FabZ, the 3-hydroxyacyl-[acyl-carrier-protein] dehydratase, is a bacterial enzyme that carries out the dehydration step of fatty acid synthesis. The binder studied against it was a small helical protein of 73 residues. Everything described here, structures and outcomes alike, was computed, and no binding was measured in an assay.

Target sequence: MLDIKQIQEIIPHRPPFLLVDKIVELEDGKRAVGLKNVTINEPFFIGHFPEYPVMPGVLITEALAQVGAVAILNLEGNKGKIGFLAGLDNFRFRGQVVPGDTLMLEVEITRLKGSIGKGKATARVGDKVVAEGEIMFALSDPS

Starting binder sequence: GMSPRARALFMRESIDVEEQYARLEGASPETVRDFEEARRMIEEAVRTGSPRAVRRAMRYIRSRLPLRLELLS

Folding the sequences together gives this model.
């Protein structure tokens, strides 16, 4: 269980591009489940779309990547590194995410070799999967 | 992976989001023009489904724009 202050100690993302409010399950280097409350005041709803607010799929994938980064970077040997989203594979968007939804973001790390990692990512609203696929991470030192 | 058209559609959504964040940060007129040009290239890629159009748009984006999102390769 991590609150937002603890998340900010692990990953460098900050408002308005920090898309994870809490970590509710965490197994270092293996798995994390994050939570994001989706509200009408999110800056991306200004343009996406004025008469039909829907969270962009690219930001759902970014939120999943941030949860995966917490899982990987909370490992002692990886503290202080930067995680990058290096790729997506077999991603499917199965439902819309709208203001008022709570987005549950699950990432299970399936491979971690050197500076390259891969994770199985699933985003849910309630019991409904709204997005799923594989994400690839690259780690680097901050300097 | 993704078809060229699907990749172009994902790139279009990414650019729309990136421009919104850039505008919130006070993007220069030059940066706004660079987003407009990127969008033009992406729309061509959407229209044609051409792998070459996708690669051209991606190269332009990576060389010109201050991106936060990793675009698919």
């Amino acid at each position: 269980m991590l609150d937002i202050k603890q998340i900010q100690e692990i990953i460098p993302h900050r408002p308005p591009f920090l898309l994870v409010d809490k970590i509710v399950e965490l197994e270092d280097g293996k798995r994390a489940v994050g939570l994001k409350n989706v509200t009408i005041n999110e800056p991306f709803f200004i343009g996406h779309f004025p008469e039909y607010p829907v969270m962009p799929g690219v930001l759902i994938t970014e939120a999943l990547a941030q949860v995966g980064a917490v899982a990987i970077l909370n490992l002692e040997g990886n503290k202080g590194k930067i995680g990058f989203l290096a790729g997506l594979d077999n991603f499917r968007f199965r439902g819309q995410v709208v203001p008022g939804d709570t987005l549950m973001l699950e990432v299970e790390i399936t491979r971690l070799k050197g500076s390259i990692g891969k994770g199985k990512a699933t985003a849910r609203v309630g019991d409904k999967v709204v997005a799923e696929g594989e994400i690839m991470f690259a780690l680097s030192d901050p300097s | 992976g993704m078809s060229p058209r699907a990749r172009a559609l994902f790139m279009r959504e990414s650019i729309d989001v990136e421009e919104q964040y850039a505008r919130l940060e006070g993007a220069s007129p030059e940066t706004v023009r660079d987003f407009e040009e990127a969008r033009r290239m992406i729309e061509e890629a959407v229209r044609t489904g051409s792998p070459r159009a996708v690669r051209r748009a991606m190269r332009y984006i990576r060389s010109r724009l201050p991106l936060r999102l990793e675009l698919l390769s």

The site on the target was largely nonpolar. Helices supplied Pro43, Phe44, Ile46, Gly47, Gly57, Val58, Leu59, Thr61 and Glu62, strands supplied Phe84, Leu85, Leu88 and Asp89, and loops supplied Pro16, Phe17, His48, Pro56, Asn90 and Phe93. The few polar or charged groups, such as Glu62 and Asp89, lay among greasy neighbours.

The binder met this surface with two elements. Along its first helix, Phe10, Glu13, Val17, Gln20, Tyr21 and Leu24 faced the target. Near its C-terminus, a loop tail added Arg68, Leu69, Glu70 and Leu72. Each mutant below was compared with the baseline, meaning the best design up to that point.

### R68M

This replacement was in the binder's C-terminal tail, where Arg68 lay against the target's Phe17. Methionine is also long and flexible, but it carries no charge.

The R68M variant probably binds much less strongly, according to the prediction. The model gave no trustworthy placement for Met68, so its new contacts could not be read. Losing the positive charge may have mattered, although the contact with Phe17 alone does not show why. The baseline stayed as it was.

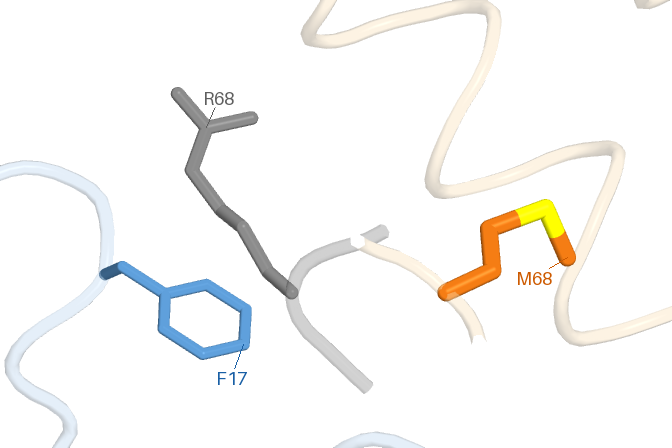
R68M, with the variant laid onto the earlier design's pose: the old side chain is gray, the new one orange, and the target's Phe17 blue. Only one of the repeated predictions is pictured each time, with dashes for its possible hydrogen bonds; the text counts only contacts that most of the models share.

### S14N

Ser14 sat on the binder's first helix, at the edge of the contact area, and made only slight contact with the target's Val58. Asparagine is larger than serine and still polar.

Introduced into the binder, S14N gave a predicted affinity that was plainly compromised. The pose around Asn14 was not reliable enough to interpret. A plausible reason is that a bulkier polar group suited the nonpolar Val58 poorly. Ser14 was kept.

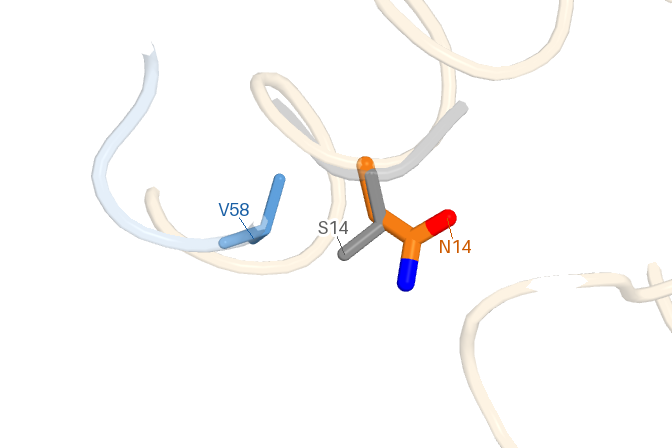
S14N, shown beside the target's Val58.

### Q20I/I42V/V46I/E70L

Four replacements were made together. On the first helix, Gln20 rested on the target's Gly47. In the tail, Glu70 lay against Leu85. Ile42 and Val46, on the second helix, had no lasting contact with the target.

By prediction, Q20I/I42V/V46I/E70L left the binder a much stronger binder. Ile20 kept the contact with Gly47, while Leu70 now met Glu62 and Ala65 and made a backbone hydrogen bond to Glu62. Elsewhere, the backbone of Gly1 hydrogen-bonded to Asp89, Leu24 reached Ile46, and Leu71 reached Val58. Removing the binder's negative charge near Glu62 may have helped, but the four changes cannot be separated. All four were carried forward into the new baseline.

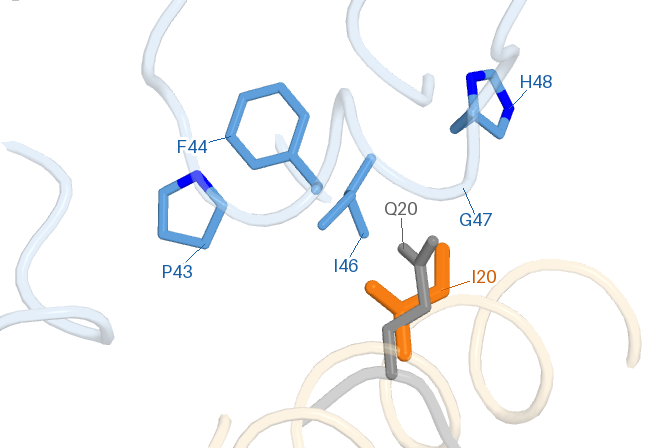
Q20I, with the target's Pro43, Phe44, Ile46, Gly47 and His48.

### L69I/L71S

Both replacements were in the tail. Leu69 touched the target's Phe17 and Glu62. Leu71 lay against Val58 and Glu62, and its backbone hydrogen-bonded to Glu62.

What L69I/L71S did, basically, was reduce the predicted binding by a large margin. Ile69 kept only Phe17. The Ser71 side chain hydrogen-bonded to the backbone of Leu85, and Ser73 formed a hydrogen bond to the backbone of Ala86. Leu70 moved onto Val58 but lost its backbone hydrogen bond to Glu62. The tail's lost backbone bonds to Glu62 may have outweighed the new ones. Neither replacement was kept, and the pair leaves their separate effects unknown.

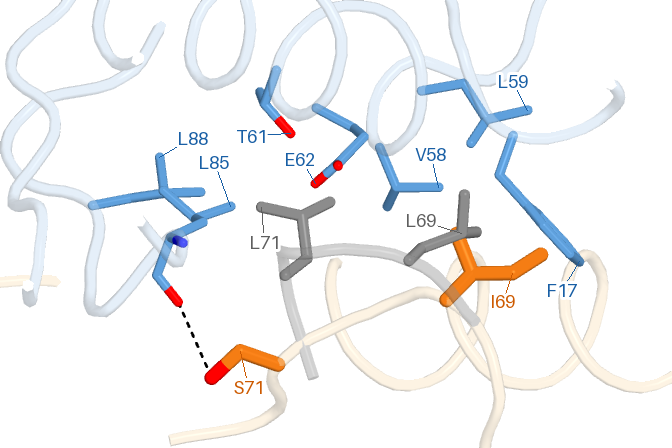
L69I and L71S, with the target's Phe17, Val58, Leu59, Thr61, Glu62, Leu85 and Leu88.

### S14L/L71S

Here L71S was paired with a change on the first helix. Ser14 made slight contact with the target's Val58. Leu71 still had its contacts with Val58 and Glu62 and its backbone hydrogen bond to Glu62.

The S14L/L71S variant probably binds more strongly, by a plain predicted margin. Leu14 still only grazed Val58, and Ser71 lay lightly near Phe84 and Leu85. Leu69 lost its contact with Glu62. The contacts therefore do not explain the gain, though a nonpolar residue at 14 was at least a better match for Val58. Both replacements joined the baseline.

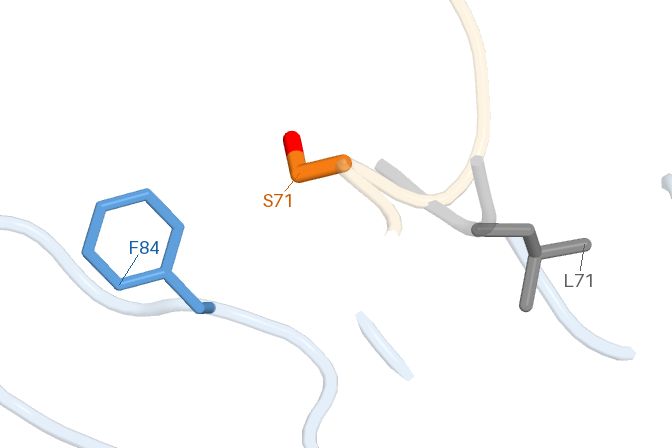
L71S, with the old binder laid onto the new pose, near the target's Phe84.

### E19Y

Glu19 was on the first helix but had no lasting contact with the target. The replacement exchanged an acidic side chain for a large aromatic one.

Introduced into the binder, E19Y gave a predicted affinity that was plainly improved. Tyr19 did not touch the target either. The one gain was next door, where Ile20 now reached the target's Phe44. An indirect effect through that neighbour is possible, but the contacts do not establish it. As the only change in this mutant, E19Y can be credited with the predicted gain, and it was carried forward.

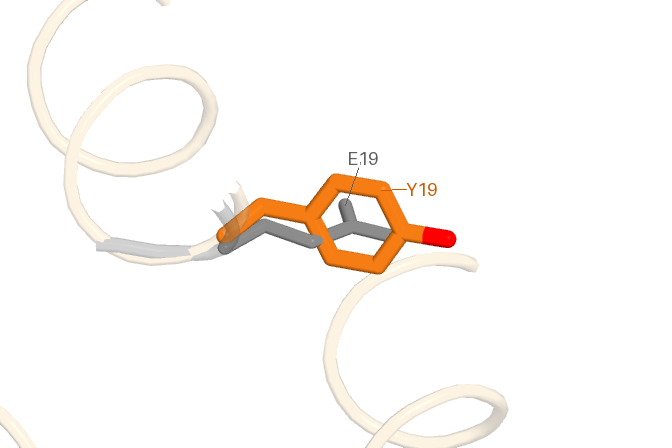
E19Y, at a position with no target residue close enough to be drawn.

### R7Q

Arg7 lay near the start of the first helix and had no lasting contact with the target. Glutamine kept the side chain polar but removed its positive charge.

By prediction, R7Q left the binder an equally good binder. Gln7 made no contact with the target, just as Arg7 had made none. The simplest inference is that a charge so far from the interface contributed little. The baseline kept Arg7.

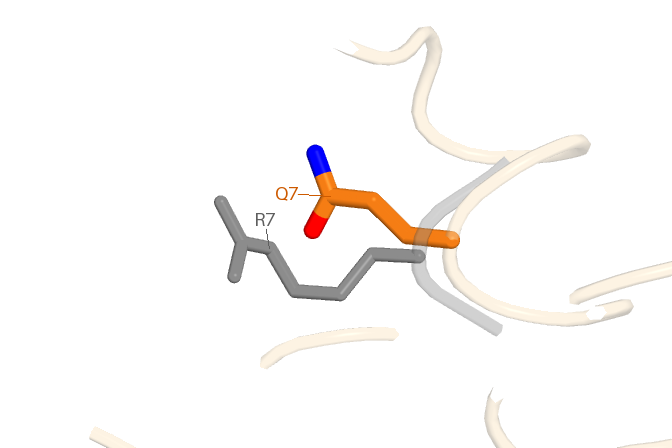
R7Q, at a position with no target residue close enough to be drawn.

### F10I

Phe10, on the first helix, was among the most deeply engaged residues of the binder. It lay against the target's Val58, Thr61, Leu88 and Phe93. Isoleucine is also nonpolar, but it is smaller and not aromatic.

What F10I did, basically, was reduce the predicted binding by a large margin. Ile10 kept only a light touch on Val58. Leu70 gained a contact with Val58, which evidently did not compensate. The smaller side chain probably could not cover the surface that the phenylalanine ring had covered. Phe10 stayed in the baseline.

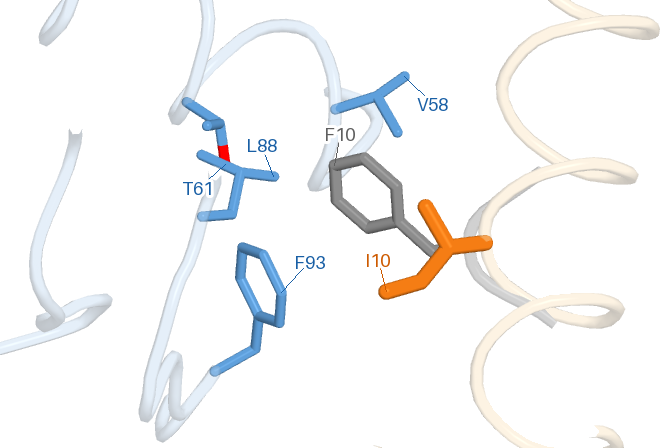
F10I, with the target's Val58, Thr61, Leu88 and Phe93.

### V17W/Y21R

These two replacements were one turn apart on the first helix. Val17 sat against the target's Pro56, Val58 and Leu59. Tyr21 lay among Pro16, Phe17, Pro43 and Phe44.

The V17W/Y21R variant probably binds much less strongly, as the model has it. Neither new side chain could be placed with confidence. Tryptophan is far bulkier than valine, and arginine brings a charge to a mostly nonpolar patch, so either could have been at fault. The pair does not show which one mattered more, and neither was kept.

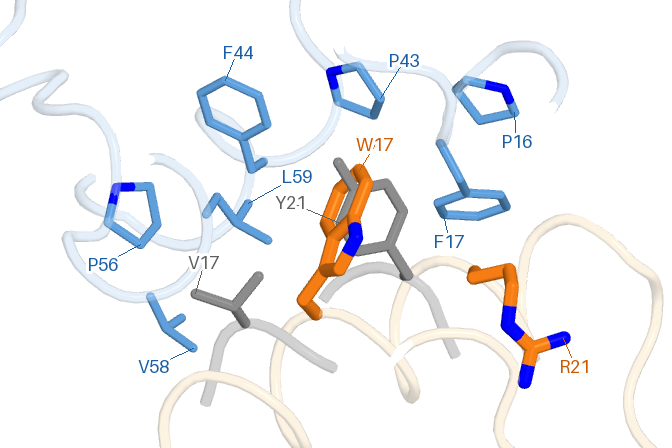
V17W and Y21R, with the target's Pro16, Phe17, Pro43, Phe44, Pro56, Val58 and Leu59.

### F10Y/I20F/S71L/S73A

This mutant carried two replacements on the first helix and two in the tail. Phe10 touched the target's Val58, Thr61, Leu88 and Phe93, and Ile20 touched Phe44 and Gly47. Ser71 and Ser73 made only slight contact, with Phe84 and Leu85 respectively.

Introduced into the binder, F10Y/I20F/S71L/S73A gave a predicted affinity that was severely compromised. Tyr10 kept Val58, Leu88 and Phe93 and hydrogen-bonded to Thr61. Phe20 spread over Pro43, Phe44 and Ile46, but Leu24 lost both Pro43 and Ile46. Leu71 and Ala73 had no lasting contact, and Gly1 lost its backbone hydrogen bond to Asp89. The larger Phe20 may have crowded out Leu24. None of the four was kept.

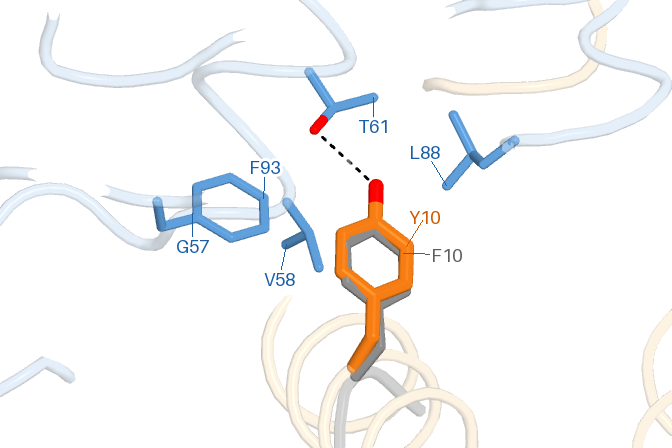
F10Y, with the target's Gly57, Val58, Thr61, Leu88 and Phe93.

### L14R/R68H

Leu14 made light contact with the target's Val58 from the first helix. Arg68, in the tail, lay against Phe17.

By prediction, L14R/R68H left the binder a much weaker binder. The model could not place either new side chain reliably. Arg14 set a charge beside nonpolar Val58, while histidine at 68 is usually mostly uncharged, so either change could have contributed. The baseline kept Leu14 and Arg68.

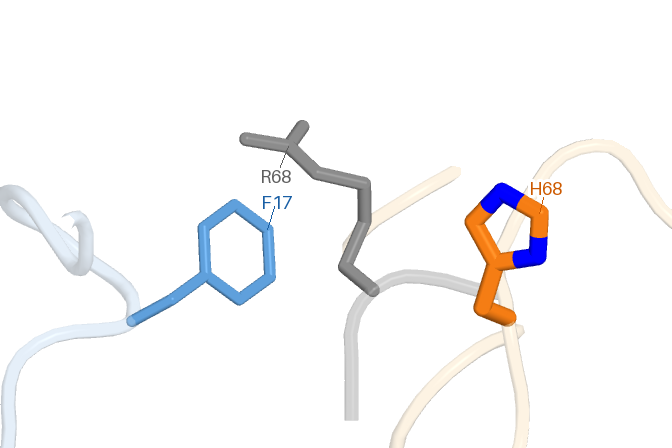
R68H, with the variant laid onto the earlier design's pose, near the target's Phe17.

### G1L/L69I

At the binder's N-terminus, the backbone of Gly1 hydrogen-bonded to the target's Asp89. In the tail, Leu69 touched Phe17, Leu59 and Glu62.

What G1L/L69I did, basically, was leave the predicted binding about as it was. Leu1 lost the hydrogen bond and lay lightly near Asp89 and Asn90. Ile69 kept all three of its predecessor's contacts, while Phe10 lost Thr61. Isoleucine matches leucine in size and polarity, which probably explains why position 69 changed so little. The baseline was not altered.

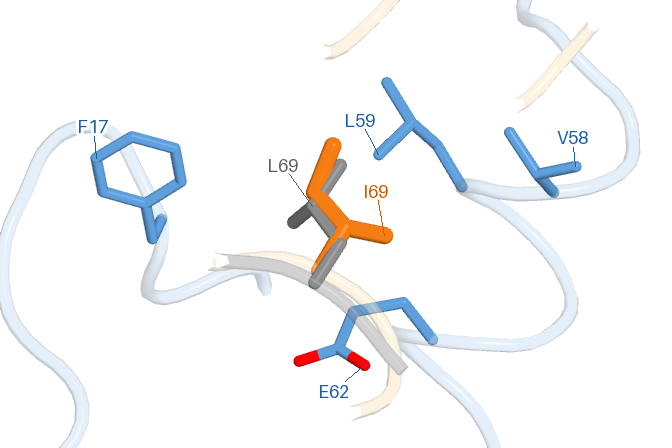
L69I, with the target's Phe17, Val58, Leu59 and Glu62.

### F10M/L70Q

Phe10 again held its place against the target's Val58, Thr61, Leu88 and Phe93. Leu70, in the tail, touched Thr61, Glu62 and Leu85, and its backbone hydrogen-bonded to Glu62.

The F10M/L70Q variant probably binds much less strongly, again by prediction. Met10 only skimmed Val58, and Gln70 had no lasting contact. Val17 also lost Val58, and Tyr21 lost Phe44. Methionine lacks the aromatic ring and glutamine is polar, so both may have fitted this greasy surface less well. Their shares cannot be separated, and neither was kept.

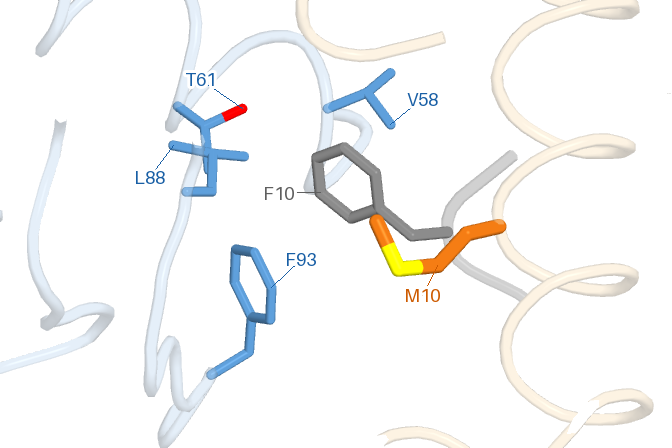
F10M, with the target's Val58, Thr61, Leu88 and Phe93.

### L14Y/I20M/Y21W/R68V

Three of these replacements were on the first helix and one was in the tail. Leu14 grazed the target's Val58, Ile20 touched Phe44 and Gly47, Tyr21 lay among Pro16, Phe17, Pro43 and Phe44, and Arg68 met Phe17.

Introduced into the binder, L14Y/I20M/Y21W/R68V gave a predicted affinity that was severely compromised. None of the four new side chains had a dependable position. Valine at 68 removed a positive charge, and the two new aromatic residues added bulk, but the mutant does not show which change did the harm. All four were dropped.

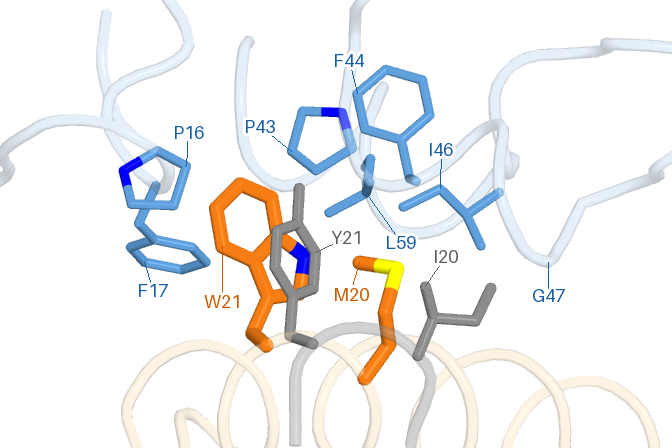
I20M and Y21W, with the target's Pro16, Phe17, Pro43, Phe44, Ile46, Gly47 and Leu59.

### M2H/V17W/R68V/S71M

Met2, near the N-terminus, lightly touched the target's Asp89. Val17 lay against Pro56, Val58 and Leu59, Arg68 against Phe17, and Ser71 lightly against Phe84.

By prediction, M2H/V17W/R68V/S71M left the binder a much weaker binder. No reliable contacts could be read for the new residues. The bulk of tryptophan in valine's place is one plausible cause and the lost charge at 68 another. The baseline was unchanged.

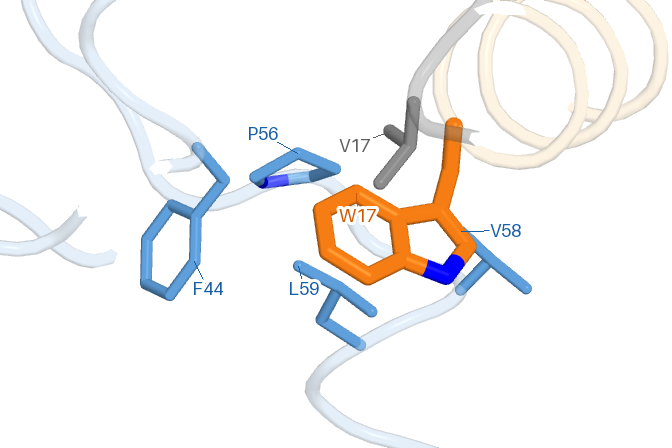
V17W, with the target's Phe44, Pro56, Val58 and Leu59.

### L24V

Leu24 lay toward the end of the first helix and touched the target's Pro43 and Ile46. Valine is equally nonpolar but slightly smaller.

What L24V did, basically, was reduce the predicted binding by a plain margin. Val24 lost Pro43 and kept only a light contact with Ile46. The Tyr21 side chain gained a hydrogen bond to the backbone of Pro16, but this did not make up the difference. The shorter side chain probably covered too little of the nonpolar surface. Leu24 was retained.

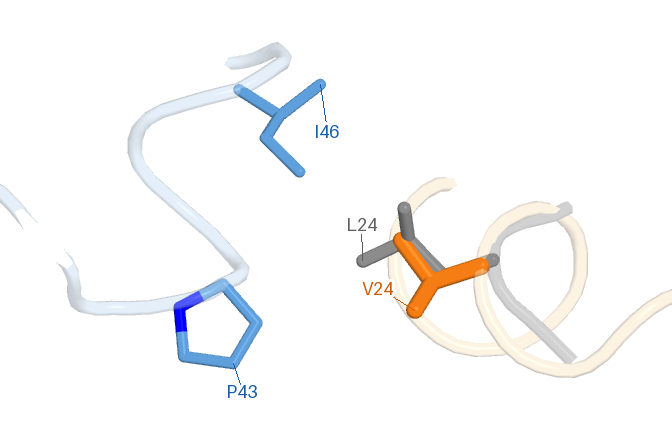
L24V, with the target's Pro43 and Ile46.

### E13F

Glu13 was the polar residue at the centre of the helix's contact face. It lay against the target's Pro56 and Val58, and its side chain hydrogen-bonded to the backbone of Gly57 and Val58. Phenylalanine is nonpolar and larger.

The E13F variant probably binds much less strongly, the model predicted. Phe13 had no pose that could be trusted. Its side chain cannot form hydrogen bonds like those of glutamate, which is the likeliest reason for the loss. Glu13 stayed in the baseline.

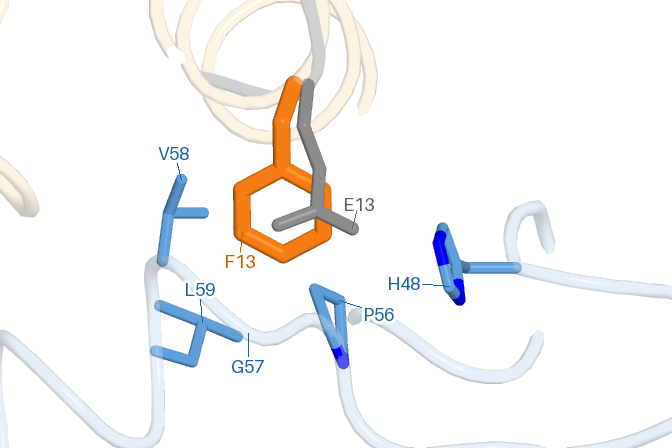
E13F, with the variant laid onto the earlier design's pose, near the target's His48, Pro56, Gly57, Val58 and Leu59.

### L14S/I20N/L70S/S71L

Leu14 grazed the target's Val58, and Ile20 touched Phe44 and Gly47. In the tail, Leu70 lay against Thr61, Glu62 and Leu85 and made its backbone hydrogen bond to Glu62, while Ser71 lightly touched Phe84.

Introduced into the binder, L14S/I20N/L70S/S71L gave a predicted affinity that was severely compromised. Ser14 still grazed Val58, Asn20 had no lasting contact, and Ser70 only brushed Glu62 and Leu85. Leu71 gained Val58, Thr61 and Leu85. Polar side chains at 20 and 70 probably suited their nonpolar surroundings poorly, though the four effects remain mixed. The baseline was kept.

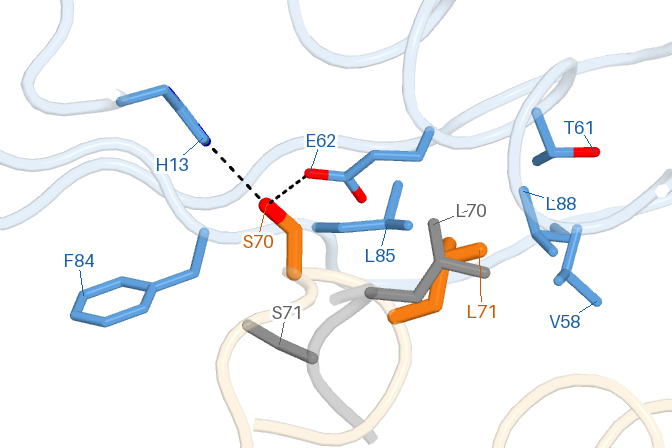
L70S and S71L, with the target's His13, Val58, Thr61, Glu62, Phe84, Leu85 and Leu88.

### E13H/I20R/L70Q/S71L

Glu13 held its hydrogen bonds to the backbone of the target's Gly57 and Val58 and lay against Pro56 and Val58. Ile20 touched Phe44 and Gly47. Leu70 contacted Thr61, Glu62 and Leu85, with its backbone bonded to Glu62, and Ser71 grazed Phe84.

By prediction, E13H/I20R/L70Q/S71L left the binder a much weaker binder. The new side chains had no dependable placement. Replacing two nonpolar residues with polar or charged ones, and losing glutamate at 13, are all plausible contributors that this mutant cannot rank. None was carried forward.

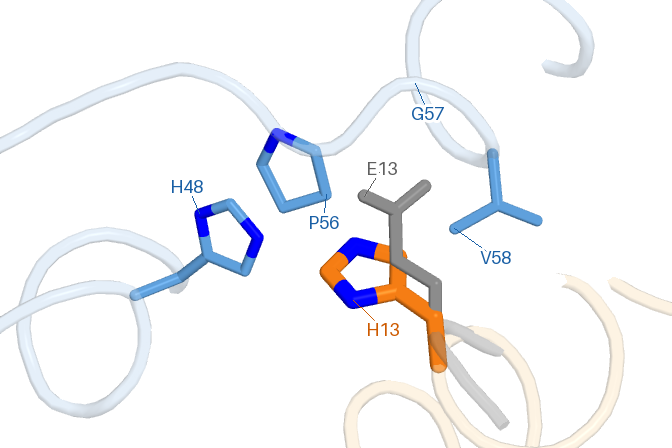
E13H, with the target's His48, Pro56, Gly57 and Val58.

### The final design

The best design overall was the E19Y mutant. It combined S14L, E19Y, Q20I, I42V, V46I, E70L and L71S, and it was predicted to bind far more strongly than the starting binder.

Final binder sequence: GMSPRARALFMRELIDVEYIYARLEGASPETVRDFEEARRMVEEAIRTGSPRAVRRAMRYIRSRLPLRLLSLS

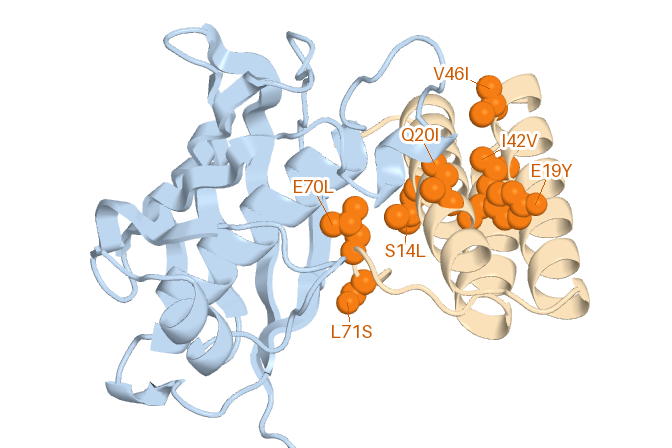
The whole final complex, with the target pale blue, the binder pale orange, and the side chains that differ from the start shown as orange spheres.

### What this target wants from a binder

The predictions favored a helix with a mostly nonpolar face and one well-placed acid. Position 10 wanted phenylalanine, set against the target's Val58, Thr61, Leu88 and Phe93. Isoleucine alone was costly there, and tyrosine and methionine appeared only in losing combinations. Position 24 wanted leucine for Pro43 and Ile46, since valine alone was predicted to be weaker.

Position 13 wanted glutamate, whose side chain hydrogen-bonded to the backbone of Gly57 and Val58. Phenylalanine alone was predicted to cost a great deal, and histidine failed in company. Valine at 17 and tyrosine at 21 also looked worth keeping, but their replacements were never tested alone.

At position 20, isoleucine arrived with a large predicted gain, while phenylalanine, methionine, asparagine and arginine all appeared in losing groups. Leucine at 70 had a similar history, with glutamine and serine on the losing side. A medium-sized nonpolar residue is the cautious choice at both.

In the tail, arginine at 68 was favored. Methionine alone was predicted to be much worse, and histidine and valine fared badly in combinations, although the contact with Phe17 does not fully explain this. Position 69 may accept leucine or isoleucine, while the evidence for position 71 is mixed.

Away from the main contacts, position 7 tolerated the loss of its charge. Tyrosine at 19 brought a predicted gain for reasons the contacts leave open, and asparagine at 14 did not help. Overall, the predictions favored keeping the nonpolar contacts well filled, preserving Glu13 and Arg68, and avoiding polar, charged or oversized side chains on the helix's greasy face.